User: The target is a phage integrase family protein from Geodermatophilus.

Target sequence: MEAAHLTPAQVADLLRAAEDTRYAPLFALLVHTGLRRGEALALRWADVDLTKRLLRVRGTLARVQGRLVVTEPKTARSKRSVPLSAPAERLLRDVRATQDDERQQAGSVWQETGFVFTTVTGEPSDPRNALRALKVAATRAGLPHAGLHTLRHSAASVLLTSGVPLKVVSEILGHSSIAITGDVYGHVAPDVSRGAMDVLGAAFGE

Starting binder: MDEDEEEEEEEEIFDEKFELYSKALKKIKKKFKDNKKKFDEFNKELLDAFLQYGSISLEEFKEKLEEIAKKIQ

This is the structural model for those sequences.
Amino acid sequence: MEAAHLTPAQVADLLRAAEDTRYAPLFALLVHTGLRRGEALALRWADVDLTKRLLRVRGTLARVQGRLVVTEPKTARSKRSVPLSAPAERLLRDVRATQDDERQQAGSVWQETGFVFTTVTGEPSDPRNALRALKVAATRAGLPHAGLHTLRHSAASVLLTSGVPLKVVSEILGHSSIAITGDVYGHVAPDVSRGAMDVLGAAFGE
Amino acid sequence: MDEDEEEEEEEEIFDEKFELYSKALKKIKKKFKDNKKKFDEFNKELLDAFLQYGSISLEEFKEKLEEIAKKIQ
Repeated sequence: MEAAHLTPAQVADLLRAAEDTRYAPLFALLVHTGLRRGEALALRWADVDLTKRLLRVRGTLARVQGRLVVTEPKTARSKRSVPLSAPAERLLRDVRATQDDERQQAGSVWQETGFVFTTVTGEPSDPRNALRALKVAATRAGLPHAGLHTLRHSAASVLLTSGVPLKVVSEILGHSSIAITGDVYGHVAPDVSRGAMDVLGAAFGE
Repeated sequence: MDEDEEEEEEEEIFDEKFELYSKALKKIKKKFKDNKKKFDEFNKELLDAFLQYGSISLEEFKEKLEEIAKKIQ
């Protein structure tokens, strides 16, 4: 049995099954933003504006010669601003509060990398560990075929079935086909994209 | 193929299906710009096909797009 995308009820089951893991906030962010897993893992606090309720996608986390590094796209079409729904904002505030506690506990061993999603010493989160945590939670939730990509694809499904215009969906997902978007970065008004993010917030909750 | 490579492959397949879906929607919009009823019928058929993407292969999705294209000539 394959799951192409998850319904909101299935996402809720998956997130509940993952709630005690360090990776649950990452999974929730993926469904609330439509970010690719590497984009979310590359997110830095400098890219997040909780006052304006938006984040900016500037790169993706990749493994190069055994090290995790942020790679930047060669074109402006991959960079974009993503508004935050109320649940996504609350999620990021909670991540920051937890991280502040972990930084204090780690003291001098904390690495000041600036990533949103880190290890307990401030290093970027390993995508392989995040995927393993998702697979465990997915199995417990009866969704054994789910992967991290499934969360983004579930966000896309909700946007499309809710009637969000394709141009807006394409912008949110970072799918910069020139035939669909006239401008990938900074051109779509934030209030248009914010309405679409509120659709995700309503569908996936909390 | 390791799990990270499988995740990247699934994202690439999704992106390709989305690109094909987007091009097909543009064609339907242009073809039926003066016929809202026909547009709505094919728009729904196209969206339903796209939403099955994880349940069907990329090749099966392409076949569904060709079937739709034959209906609109």

Model: Every structure and binding outcome here comes from computation rather than measurement.

User: Binder D4 pairs with target R37 and touches R128, E10 touches target H149, and F14 rests on target H153, A156 and L173. Is predicted binding diminished in D4F+E10I+F14S?

Model: Yes, greatly, and no reliable pose emerges. Losing the F14 ring is a plausible cause, though no substitution is tested alone.

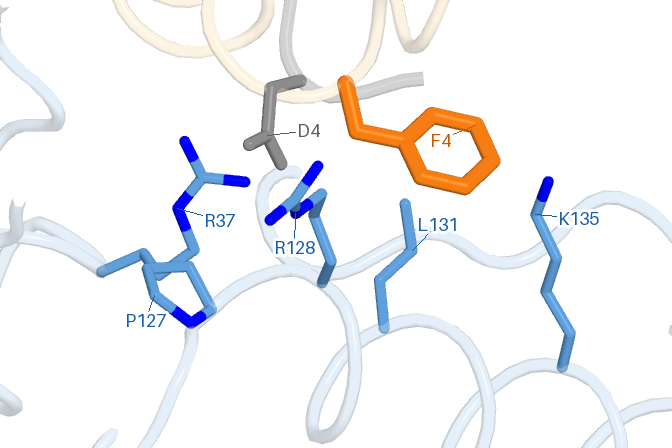
D4F near target R37, R128 and L131, with the old side chain gray, the new orange and the target blue. These views use one predicted model apiece and draw its polar contacts as dashes; the description keeps to bonds found in a majority of the models.

User: Binder E3 touches target L131, Y53 contacts target A4 and H153, and G54 grazes target E2 and A4. How would binding shift with E3I+Y53I+G54W?

Model: It is predicted to weaken. W54 hydrogen-bonds to target A4 and H153, but binder F14 leaves A156 and L173. The bulky tryptophan may unsettle that neighboring packing.

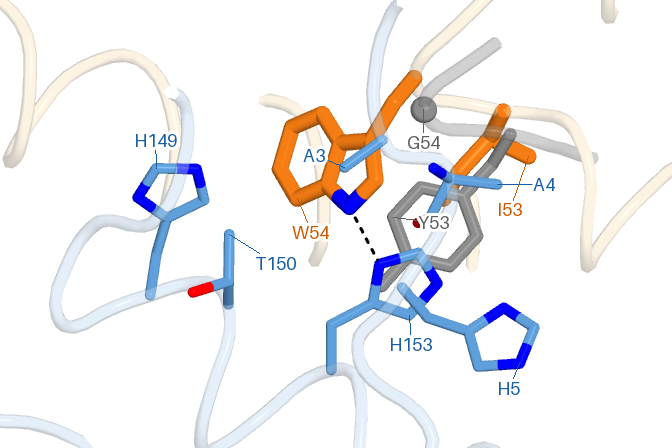
G54W and Y53I near target A4, H5 and H153.

User: Say we engineer D4S+S22D+L51W, where D4 pairs with target R37, S22 touches target I180, and L51 meets target S157 and T161. Gain, loss or no real change?

Model: A predicted loss. S4 gives up the salt bridge, while W51 spreads onto target H153 and binder Y53 loses contact there. Either could outweigh the hydrogen bond from D22 to target Y185.

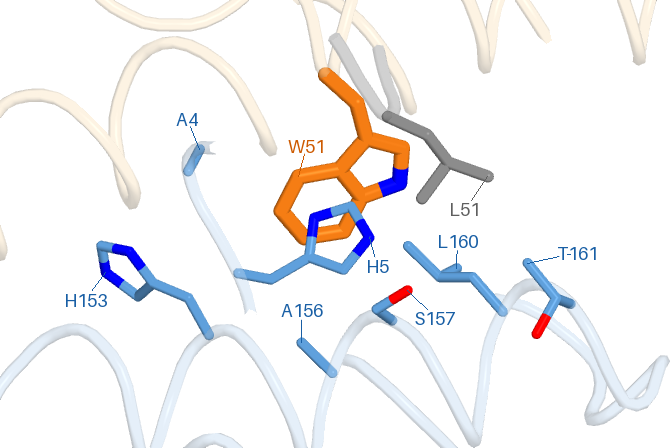
L51W near target H5, H153 and S157.

User: Binder E7 lies against target R37 and L131 and hydrogen-bonds to the backbone of L148 and H149. Does E7D diminish binding?

Model: No, predicted binding is enhanced, and this becomes the working design. D7 keeps those hydrogen bonds and adds a salt bridge to R37. The shorter acid apparently places its charge where it serves both arginine and backbone.

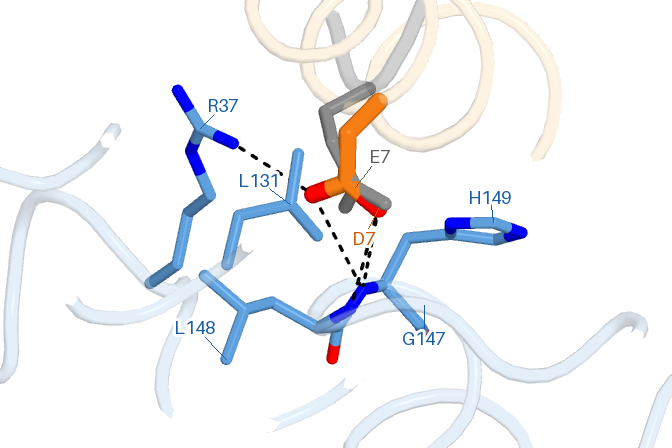
E7D near target R37, L148 and H149.

User: Binder E11 now contacts target R36 and R37, F14 covers target H153, A156 and L173, S22 touches target L166, and F50 touches target L160. What would E11A+F14A+S22P+F50L do?

Model: Predicted binding weakens sharply, leaving no dependable pose. The alanines remove interface side chains and proline can disrupt the first helix, so several causes are possible.

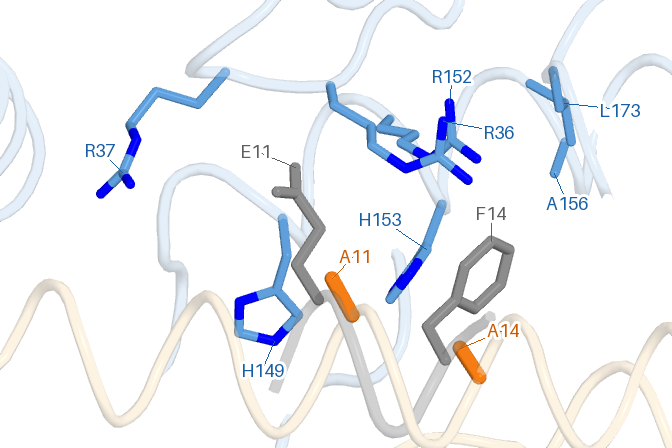
E11A and F14A near target R36, H153 and L173.

User: Binder D15 pairs with target R36 and R152, F18 nestles among target L166, V169, S170, L173 and H175, and Y21 touches target L160 and L166. Gain or loss with D15W+F18I+Y21M?

Model: A large predicted loss. The binder shifts, W15 takes over the former site of F18, I18 moves toward L160, and M21 has no lasting contact. Refilling that hydrophobic site apparently cannot compensate for the lost salt bridges and altered pose.

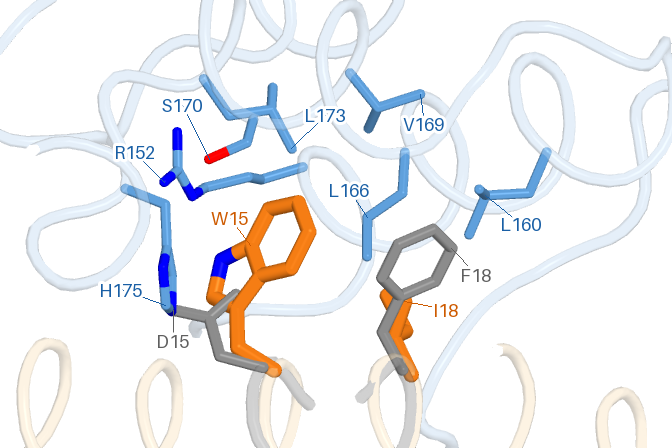
D15W and F18I near target R152, L166 and H175, with the old binder overlaid on the new pose.

User: Binder E10 touches target H149, E11 target R36 and R37, F14 the target patch around A156, and L25 target L166. Is binding diminished in E10K+E11L+F14S+L25A?

Model: Yes, severely in the prediction, with no trustworthy pose. Shrinking F14 is again a suspect, since serine cannot cover the same hydrophobic surface.

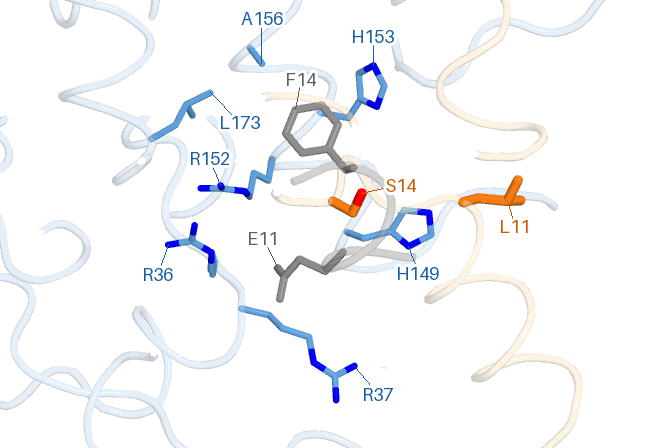
E11L and F14S near target R36, H153 and L173, overlaid on the working design's pose.

User: Binder D7 and E11 both contact target R37, K23 touches target I180, and L51 meets target H5 and S157. How would D7E+E11D+K23H+L51G shift binding?

Model: It is expected to weaken greatly. E7 lacks the R37 salt bridge, H23 disengages and G51 loses the packing, although D11 pairs with target R152. Glycine may also loosen the second helix.

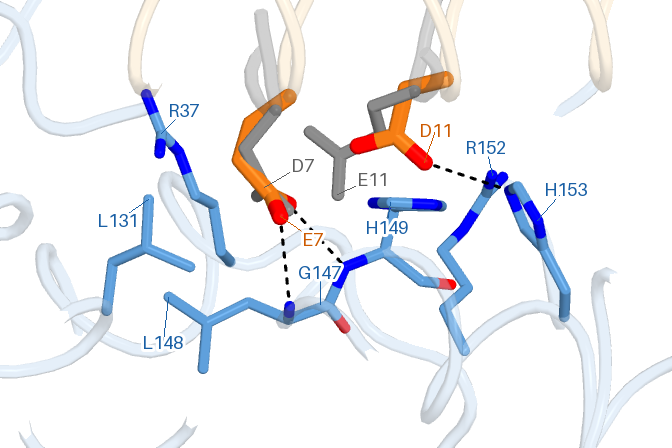
D7E and E11D near target R37, H149 and R152.

User: Say we make D7E+F14Y+E19Y+L47M. D7 pairs with target R37, F14 reaches target A156 and L173, E19 skims target H175 and S176, and L47 touches target L160. Gain or loss?

Model: A predicted loss. Y19 reaches target S177 and T181, and M47 adds T161, but the salt bridge at position 7 disappears and Y14 leaves A156 and L173. Its hydroxyl may suit that nonpolar patch poorly.

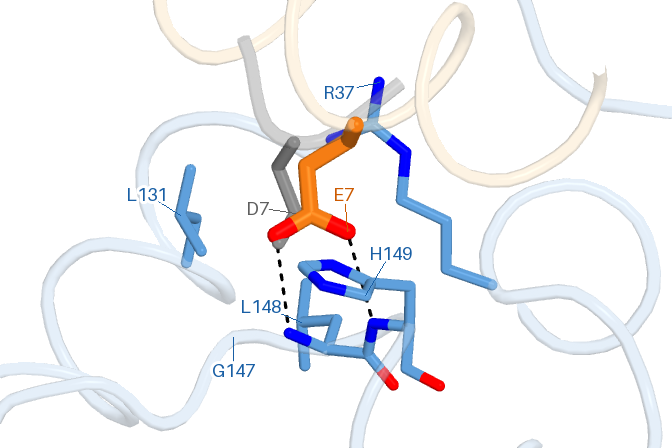
D7E near target R37, L148 and H149.

User: Binder D4 contacts target R37 and R128, E10 touches target H149, and K17 has no stable partner. Does D4F+E10K+K17S diminish binding?

Model: No, it is predicted to improve, making this the working design. F4 lies across target R37, P127, R128 and L131, K10 pairs with target E2, and S17 stays free. Added packing and charge pairing may both help. D4F and E10K each appeared earlier alongside F14S, which strengthens the suspicion against that serine.

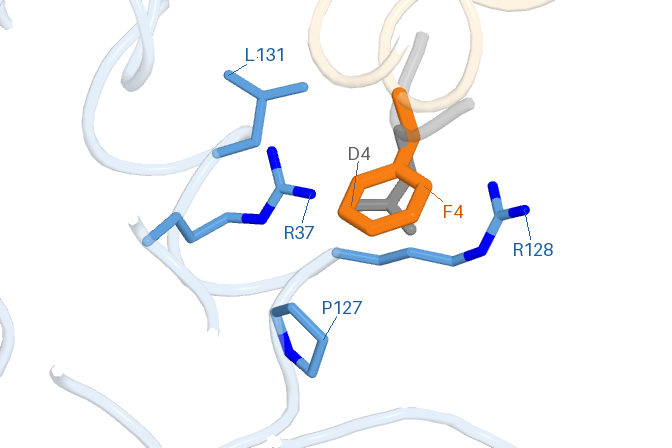
D4F near target R37, P127, R128 and L131.

User: Binder D15 pairs with target R36 and R152, F50 touches target L160, Q52 brushes target A4, and I56 covers target E2, A3 and A4. How would binding respond to D15G+F50Y+Q52M+I56V?

Model: It would likely weaken. Y50 and M52 keep similar contacts, but V56 retains only A4 and G15 forms no salt bridges. Binder E11 picks up both arginines, apparently without making up the difference.

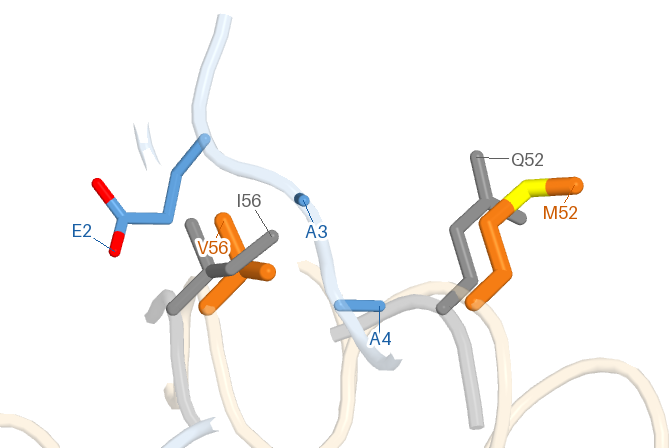
I56V and Q52M near target E2, A3 and A4.

User: Binder D7 grips target R37, L148 and H149, F14 and S55 both contact target H153, and S22 grazes target L166. Gain or loss from D7G+F14Q+S22N+S55D?

Model: A large predicted loss, without a credible pose. Removing both the D7 carboxylate and the F14 ring probably strips away too much anchoring.

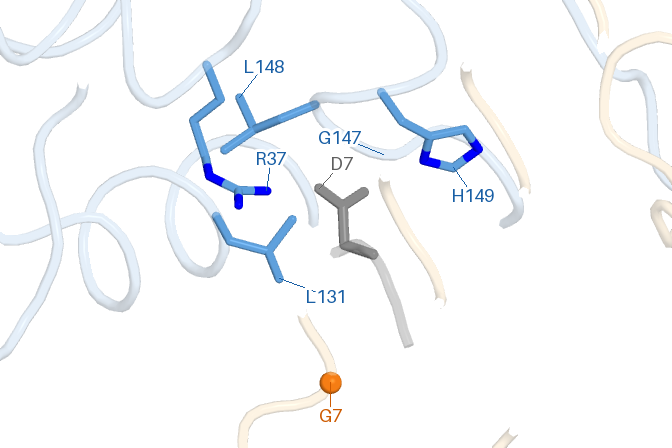
D7G near target R37, L148 and H149, overlaid on the working design's pose.

User: Binder D7 pairs with target R37, E12 with target K74, and D15 with target R36 and R152, while K23 is unengaged. Is binding diminished in D7R+E12A+D15E+K23N?

Model: Yes, predicted binding drops steeply. E15 keeps both salt bridges, but A12 loses K74 and R7 only grazes R37. Arginine probably repels R37, and it cannot accept hydrogen bonds from the target backbone as aspartate does.

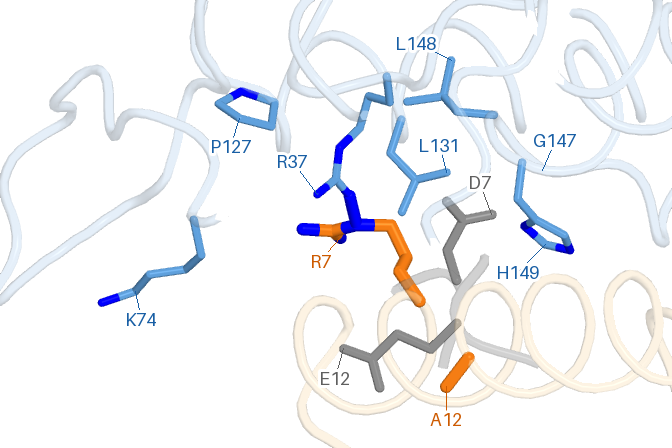
D7R and E12A near target R37, K74 and H149.

User: Binder F4 and E11 both contact target R37, L51 meets target H5 and S157, and S55 hydrogen-bonds to target A4 and H153. What shift follows F4M+E11M+L51I+S55D?

Model: Binding would probably weaken. Neither methionine holds R37, I51 leaves S157, and D55 loses the hydrogen bond to A4. These small losses may add up.

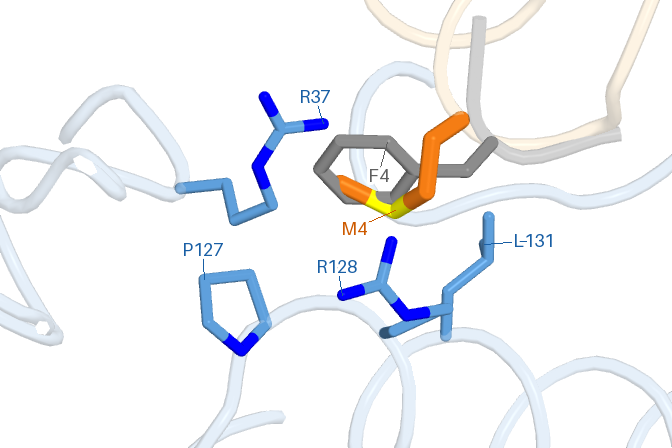
F4M near target R37, P127, R128 and L131.

User: Say we introduce S22K+L25H+F32L+L47M. S22 grazes target L166, L25 rests on it, F32 has no steady partner, and L47 touches target L160. Gain, loss or neither?

Model: A predicted gain, and this mutant becomes the working design. K22 lies along L166 and hydrogen-bonds to target S170 and the H175 backbone. H25 keeps L166, M47 adds target T161, and L32 remains unengaged. Lysine's long stem and polar tip seem well suited here, though the credit cannot be divided.

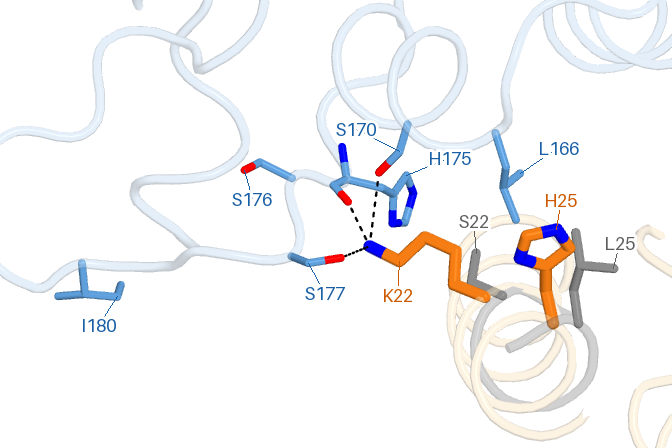
S22K and L25H near target L166, S170 and H175.

User: Binder D2 pairs with target R128, while Q52, S55 and I56 sit by target A4, with S55 also touching H153. Does D2S+Q52E+S55T+I56G diminish binding?

Model: No, predicted binding is about the same, and the working design stays. S2 and G56 disengage, E52 touches target M1, and T55 meets target H149 and H153. These peripheral contacts may matter little, or the changes may cancel.

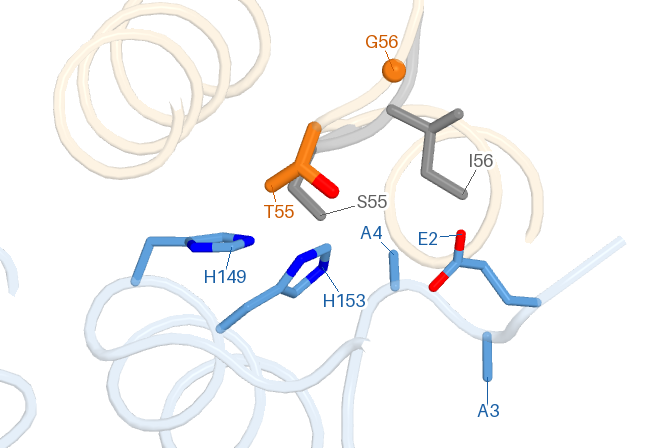
S55T and I56G near target A4, H149 and H153.

User: Binder E3 skims target L131 and K135, D7 pairs with target R37, and F14 covers target R152, H153, A156 and L173. How would E3M+D7E+F14G shift binding?

Model: It is predicted to fall sharply, with no convincing pose. Besides restoring the less favored acid at position 7, this mutant removes the F14 side chain, probably leaving a gap.

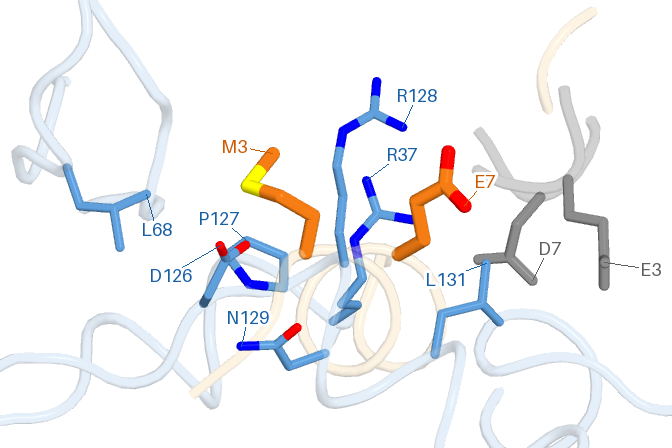
D7E and E3M near target R37, R128 and L131, overlaid on the working design's pose.

User: Binder F18 sits among target L166, V169, S170, L173 and H175. Gain, loss or no real change with F18T?

Model: A large predicted loss, and the pose becomes uncertain. This lone substitution shows that the model depends on F18; threonine is probably too small and polar for the site.

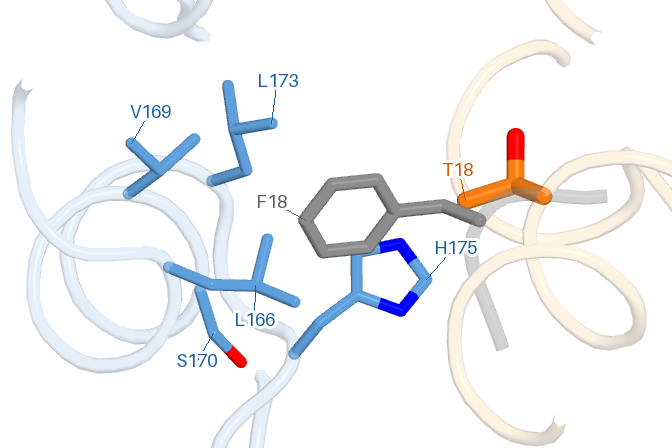
F18T near target L166, V169, L173 and H175, overlaid on the working design's pose.

User: Which design comes out best?

Model: The one carrying D4F+E7D+E10K+K17S+S22K+L25H+F32L+L47M, which has a confidently modelled interface and far better predicted binding than the start.

Final binder: MDEFEEDEEKEEIFDESFELYKKAHKKIKKKLKDNKKKFDEFNKELMDAFLQYGSISLEEFKEKLEEIAKKIQ

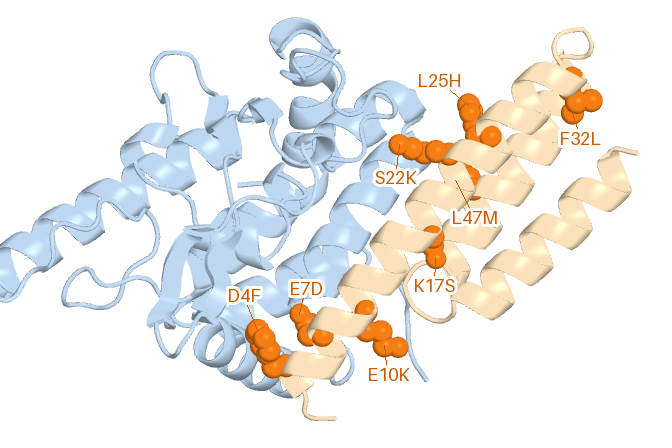
The final complex, with the target pale blue, the binder pale orange and side chains that differ from the start as orange spheres.

User: What does this target want from a binder?

Model: The predictions favor a helix combining acidic and aromatic side chains. Single substitutions support aspartate at binder position 7, beside target R37 and the L148 and H149 backbone, and phenylalanine at 18, against target L166, V169 and L173. Combined substitutions suggest keeping F14 on target H153, A156 and L173, and an acid at 15 for target R36 and R152.

Around that core, improved designs carry F4 over target P127 and L131, K10 near target E2, K22 reaching target S170 and H175, and M47 on target L160 and T161, though none is tested alone. The predictions argue against small or polar replacements at 14 and 18, a positive charge at 7, losing the acid at 15, and proline or glycine substitutions within the contacting helices.